Side-chain preferences of a nanobody against ribonuclease VapC

The surface that the nanobody covers on ribonuclease VapC from Nitrospira sp. is a largely hydrophobic patch formed by helices, bordered by loops that carry acidic residues. All structures and binding effects described here are computed, and none has been measured.

Target sequence: MTCVVDASVAVKWFVEERGSAAARMVLSRGDTLLAPDLILIETSNTAWNKVRRKEMTQEQGEAMVRALPLYFDRLVHSGALVVRAYALANHLNHPVYDCLYLALAELEDVDLITDDERLVKAVSHTDYRQRVHSMGRGRR

Starting nanobody sequence: QVQLQESGGGLVQAGGSLRLSCAASGNINGFYYVGWYRQAPGKEREFVAGIIVIVILYADSVKGRFTISRDNAKNTVYLQMNSLKPEDTAVYYCAARLGRGSPSYWGQGTQVTVSS

Predicted structure:
């Protein structure tokens, strides 16, 4: 199977916190994994913040940033998605960078797995509700 | 072409420990995946522990008792098995994948037998 994951899921692969077991299960299923290349920037900034807060060592942060691209079958150029992501942001009243992931999922006709409840809520009354899943309950 | 050779199996009493080794013919630091599987008689092969790039995974049945690690200098993957139970009795296989889309390579297996 193929799915899109966002930074909220991918970061949890590398840490021990609430939801990390579920995030690792998404990885271990062996699905084809896609993301916009924006995920590299978002994840790097998250690693930087976690190191500052001592939730992650400097060595862990560097390893995470270097390793992240290797977990994806494709990282799709965000510039190719941005026009559709902007339209989605207007329809959902939701930030463009989150809608970039949804735009990719739509383009590929696959599900988006996220740990961001704001995004799940934003699509809950739209046709996209069936496409966007929390990582714990995944798509069924 | 990757060759994998397991060693360290044997007979051990329940509650005991064993350390399995998997020697690889390639640079394991560059592998996408290395891991351990086991197959008991009459059962399907099941996942035990693995390393996906740098992310470590365990089956629930072994979590807290088994530890996977690797020594890049020795090109070897280890499975430290503590608090062994009779239900851990199986042939243990090492597996590796060079890249995300690459086929899996398997070792020949090593027998672990845990007596009560």
């Amino acid at each position: 199977m193929t799915c899109v994951v966002d930074a909220s899921v991918a970061v949890k692969w590398f840490v021990e916190e609430r939801g990390s077991a579920a995030a690792r299960m998404v990885l271990s299923r062996g699905d084809t994994l896609l993301a916009p290349d924006l995920i590299l920037i978002e994840t790097s900034n998250t690693a930087w913040n976690k190191v500052r807060r001592k939730e992650m060592t400097q060595e862990q942060g560097e390893a995470m940033v270097r390793a992240l691209p290797l977990y994806f079958d494709r990282l799709v150029h965000s510039g190719a998605l941005v026009v559709r992501a902007y339209a989605l942001a207007n329809h959902l009243n939701h930030p463009v960078y989150d809608c970039l992931y949804l735009a990719l999922a739509e383009l590929e006709d696959v599900d988006l797995i996220t740990d961001d409840e704001r995004l799940v809520k934003a699509v809950s009354h739209t046709d996209y509700r069936q496409r966007v899943h929390s990582m714990g309950r995944g798509r069924r | 072409q990757v060759q994998l050779q397991e060693s360290g199996g044997g007979l051990v009493q329940a509650g005991g420990s064993l350390r399995l080794s998997c020697a690889a013919s390639g640079n394991i630091n560059g592998f996408y995946y290395v891991g351990w599987y086991r197959q008991a008689p009459g059962k399907e092969r099941e996942f035990v522990a693995g390393i996906i790039v740098i992310v470590i995974l365990y089956a629930d049945s072994v979590k807290g008792r088994f530890t996977i690690s690797r020594d890049n200098a020795k090109n070897t993957v280890y499975l430290q098995m503590n608090s062994l139970k009779p239900e851990d009795t199986a042939v243990y296989y090492c597996a590796a994948r060079l890249g995300r889309g690459s086929p899996s390579y398997w070792g020949q297996g090593t027998q672990v037998t845990v007596s009560s």

Residues are numbered sequentially along each chain, without an antibody numbering scheme. Initially, binder residues 52 to 55 of CDR2 lie against the patch around target F14, L27 and Y71, while R100 of CDR3 reaches target D73. Every substitution is in the binder, and each variant is compared with the template, the best design up to that point.

(1) V53I+L98I alters a valine that rests on target L70 and Y71 and a CDR3 leucine with no stable contact. The resulting complex is likely about as tight as the template's, and the template stays. I53 meets the same two residues and I98 none, although binder R100 no longer packs against target Y71. Position 53 appears to accommodate an extra methyl group.

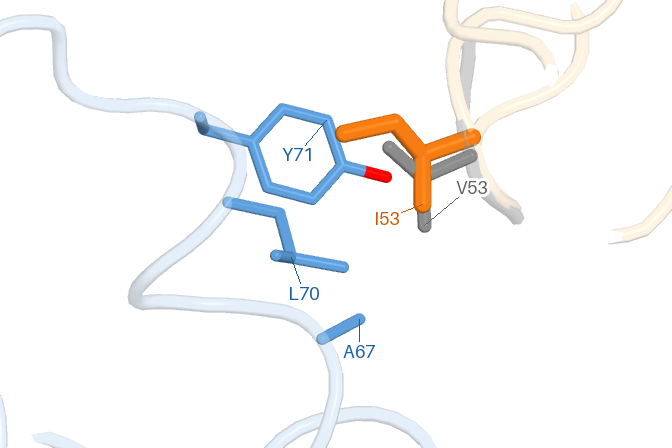
V53I beside target A67, L70 and Y71, with the old side chain gray, the new one orange and the target's residues blue. Throughout, dashed lines are the polar contacts of just the one model drawn; only those that persist from model to model count as bonds in the text.

(2) Y32V+V53L replaces a CDR1 tyrosine that grazes target L70, along with the valine on target L70 and Y71. Predicted engagement wanes sharply, and the variant is set aside. No reliable pose emerges. Either the lost aromatic ring or leucine's different branching could be responsible.

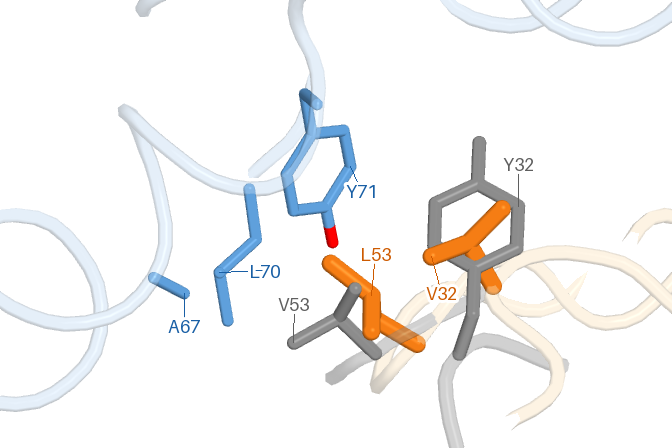
V53L and Y32V near target A67, L70 and Y71.

(3) I54Q+R100S changes two well-connected residues. I54 packs against target F14, A63 and A67, while R100 forms a salt bridge with target D73 and hydrogen bonds to the backbone of D31 and Y71. This variant is predicted to bind far worse and is dropped. Its placement is uncertain, but a polar amide plausibly suits the hydrophobic site poorly, and serine cannot replace the charge.

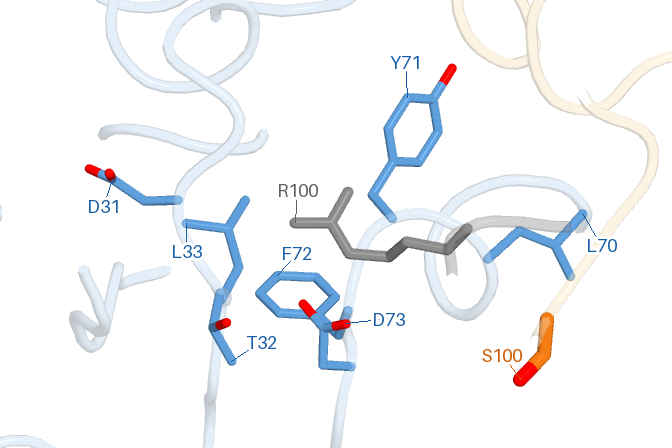
R100S, overlaid on the template's pose, near target D31, Y71 and D73.

(4) I52L+V53I+I56L+R100K exchanges residues touching target L27 and Y71 (I52), L70 and Y71 (V53) and, marginally, R24 (I56), as well as the arginine paired with target D73. The complex is likely tighter, and this variant becomes the template. The three aliphatic residues keep their partners. K100 retains the salt bridge and the bond to target D31 but gives up L33 and Y71. These contacts do not explain the gain, and no single substitution can be credited.

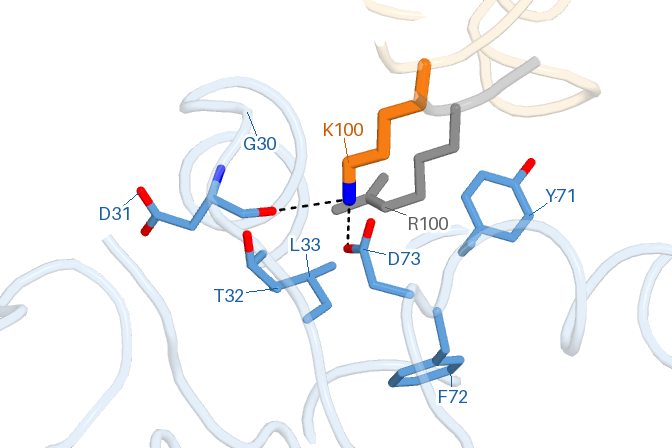
R100K among target D31, L33, Y71 and D73.

(5) L52V+I54F+V55W+L57Y remodels CDR2, where L52 and I54 lie on the helical patch, V55 touches target W13, F14, R24, L27 and Y71, and L57 meets R24. Modelled engagement falls steeply, so the template is retained. The variant finds no dependable pose, perhaps because three aromatic rings crowd a surface fitted by smaller side chains.

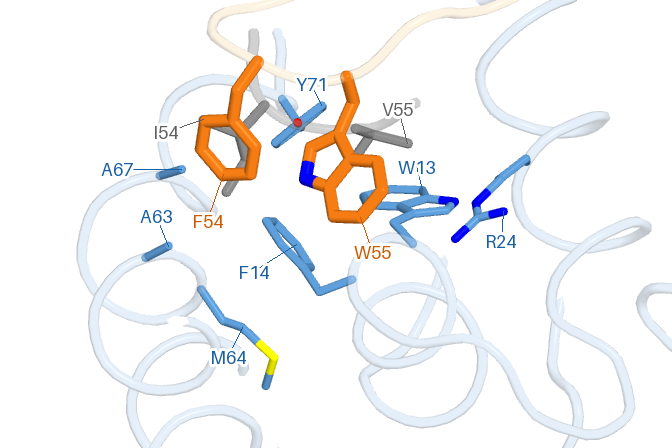
V55W and I54F facing target W13, F14, R24, A67 and Y71.

(6) L52I+I53W+I54M+K100Q alters three consecutive residues that contact target Y71 and the lysine paired with target D73. The variant is expected to bind far worse and is discarded. It cannot be placed with confidence. Since I52 served in the starting design, the likelier causes are tryptophan's bulk, methionine's flexibility or the lost charge.

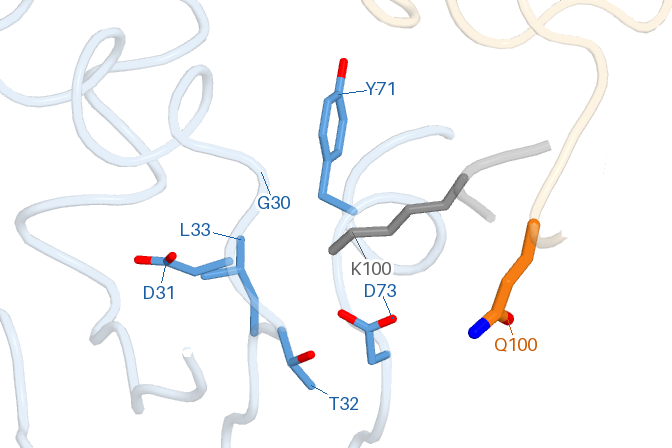
K100Q, overlaid on the template's pose, near target D31 and D73.

(7) V55N+L56N+L57R+K100R replaces the valine in the hydrophobic patch, two leucines at or near target R24, and the lysine at target D73. The complex is likely much looser, and the template stands. No convincing pose is found. Arginine already occupied position 100 at the start, so suspicion falls on CDR2, where asparagine would sacrifice nonpolar packing and R57 might repel target R24.

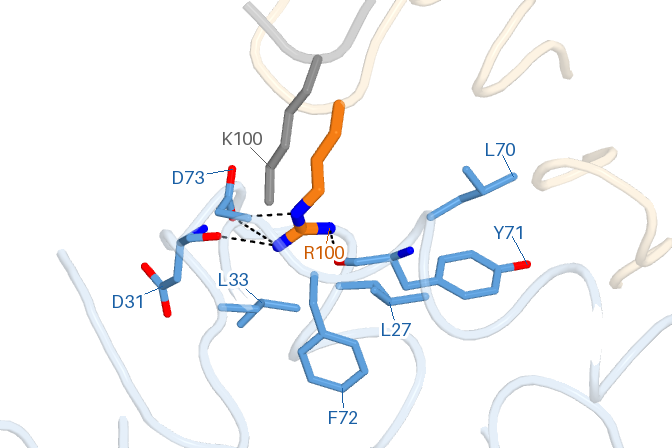
K100R near target D31, Y71 and D73.

(8) L57V+G101R changes the leucine on target R24 and a CDR3 glycine with no stable contact. Predicted engagement intensifies, and the variant becomes the template. R101 adds a second salt bridge to target D73 and hydrogen bonds to the backbone of G30 and D31, while V57 shifts to target S28. Binder L52 trades packing on target Y71 for S28, and the Y71 backbone gains a bond from binder K100 as Y71 loses its bond to V55. The new polar network is a plausible source of the gain, though V57 may contribute.

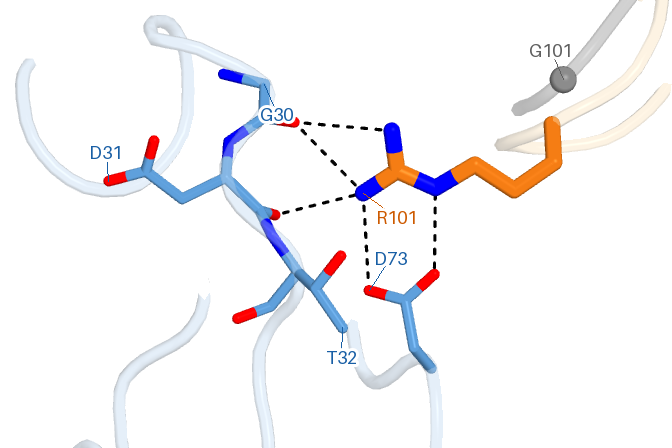
G101R beside target G30, D31, T32 and D73.

(9) F31L+R101G alters a CDR1 phenylalanine without stable contacts and removes the arginine bound to target G30, D31 and D73. The variant is predicted to bind worse and is dropped. Neither new residue holds a contact. Binder V55 regains its bond to target Y71, but L52 loses target L27 and V57 loses S28. The result supports a role for R101, although F31L prevents a clean attribution.

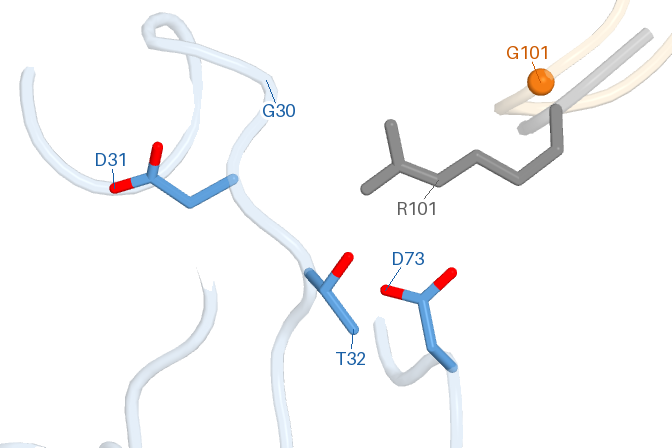
R101G beside target G30, D31, T32 and D73.

(10) I53F+R101H replaces the isoleucine on target L70 and Y71 and the same arginine. The complex is likely far looser, leaving the template in place. F53 keeps both partners, whereas H101 hydrogen-bonds to target D73 without the salt bridge or the backbone bonds. Histidine, shorter and mostly neutral, is probably a poor substitute, and the ring at 53 may add strain.

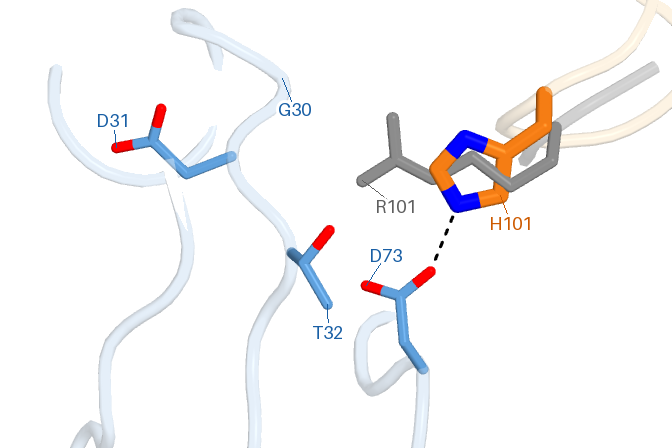
R101H near target G30, D31 and D73.

(11) Y32P+R101H pairs that histidine substitution with replacement of the tyrosine now resting on target Y71. Computed engagement weakens greatly, and the variant is not retained. There is no trustworthy pose, but proline may distort CDR1 and compound the loss of charge.

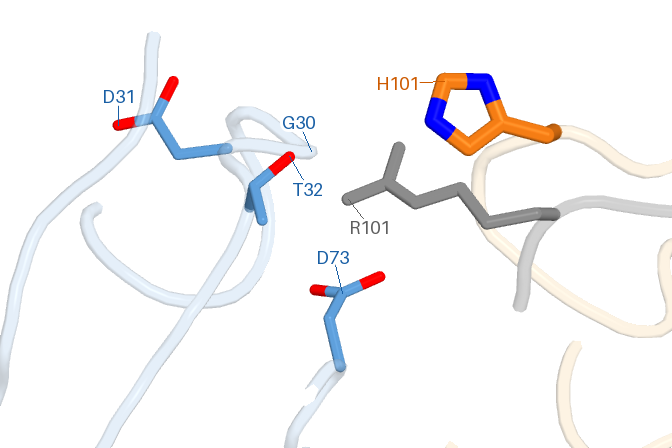
R101H, overlaid on the template's pose, near target G30, D31 and D73.

(12) L52W+I53F enlarges the residues lying on target L27 and S28 and on target L70 and Y71, respectively. The variant is expected to bind far worse and is dropped. Both rings keep those partners, yet binder V57 moves from target S28 to R24 and M25, binder F47 reaches S28, and R101 loses its bonds to target G30 and D31. The added bulk may displace the binder enough to disturb CDR3.

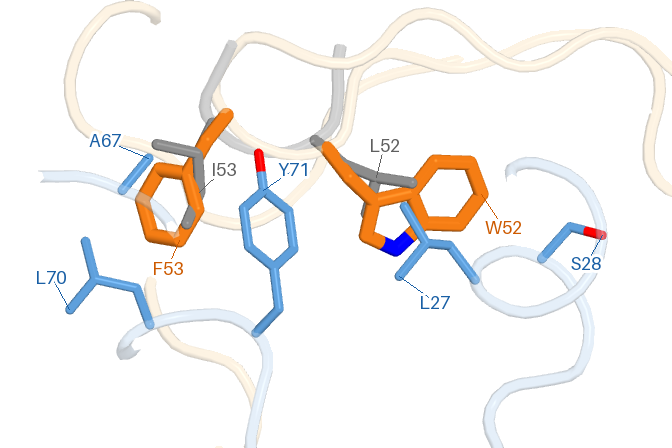
L52W and I53F against target L27, S28, L70 and Y71.

(13) V55I+V57M lengthens the valine that touches five target residues and the valine on target S28. The complex is likely looser, and the template is kept. I55 gains a backbone bond to target Y71 but loses R24 and L27, and M57 only brushes R24 and S28. In CDR3, K100 loses its bond to target Y71, and R101 exchanges target D31 for T32. The smaller valines may seat the loop better.

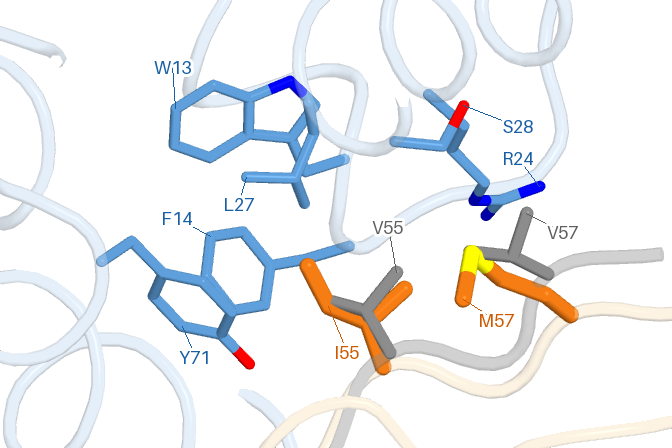
V55I and V57M near target W13, F14, R24, L27, S28 and Y71.

(14) Y32L+L52Y+I53S+I54F changes four residues that all contact target Y71 and together also cover F14, L27, A67 and L70. Predicted engagement declines severely, and the variant is set aside. No pose is well supported. Rings at 52 and 54 may be too large, while serine would leave little nonpolar surface at 53.

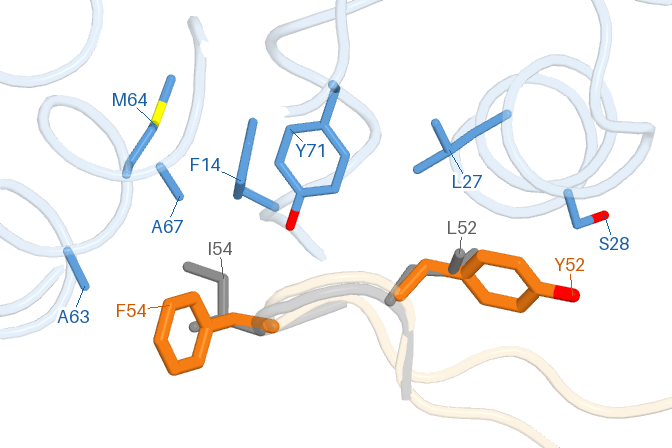
L52Y and I54F, overlaid on the template's pose, near target F14, L27, A67 and Y71.

(15) Y33N+V55I+R101G+S104A alters the central valine, the arginine at target D73, and two residues without stable contacts, Y33 and S104. The variant is predicted to bind far worse and is dropped. I55 keeps all five of valine's partners this time, while N33, G101 and A104 hold none. Removing the arginine probably contributes, but the contacts do not explain why the decline exceeds that of variant 9.

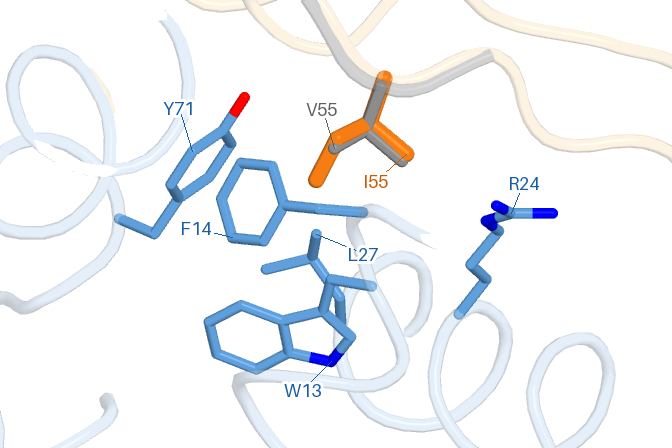
V55I among target W13, F14, R24, L27 and Y71.

The best design overall is variant 8, which carries I52L+V53I+I56L+L57V+R100K+G101R. It is predicted to bind better than the starting nanobody, with moderate confidence in the modelled interface.

Final sequence: QVQLQESGGGLVQAGGSLRLSCAASGNINGFYYVGWYRQAPGKEREFVAGILIIVLVYADSVKGRFTISRDNAKNTVYLQMNSLKPEDTAVYYCAARLGKRSPSYWGQGTQVTVSS

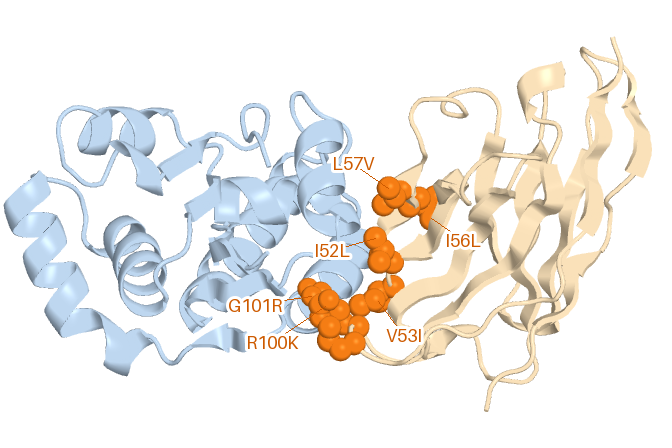
The final complex, with the target pale blue, the binder pale orange and side chains that differ from the start as orange spheres.

Against this target, the predictions favor compact aliphatic side chains across CDR2. Binder L52 covers target L27 and S28, I53 covers L70 and Y71, I54 covers F14, A63 and A67, V55 lies among W13, F14, R24, L27 and Y71, and V57 meets S28. Target Y71 is the hub, also hydrogen-bonding with the backbone of binder residues 52 and 54 and packing against binder Y32. In CDR3, the predictions favor long, positively charged residues, K100 and R101, which share target D73 and bond to the neighboring target backbone. They disfavor aromatic or polar residues at 52 to 55, replacement of Y32, and loss of either charge, although each of these was tried only alongside other substitutions.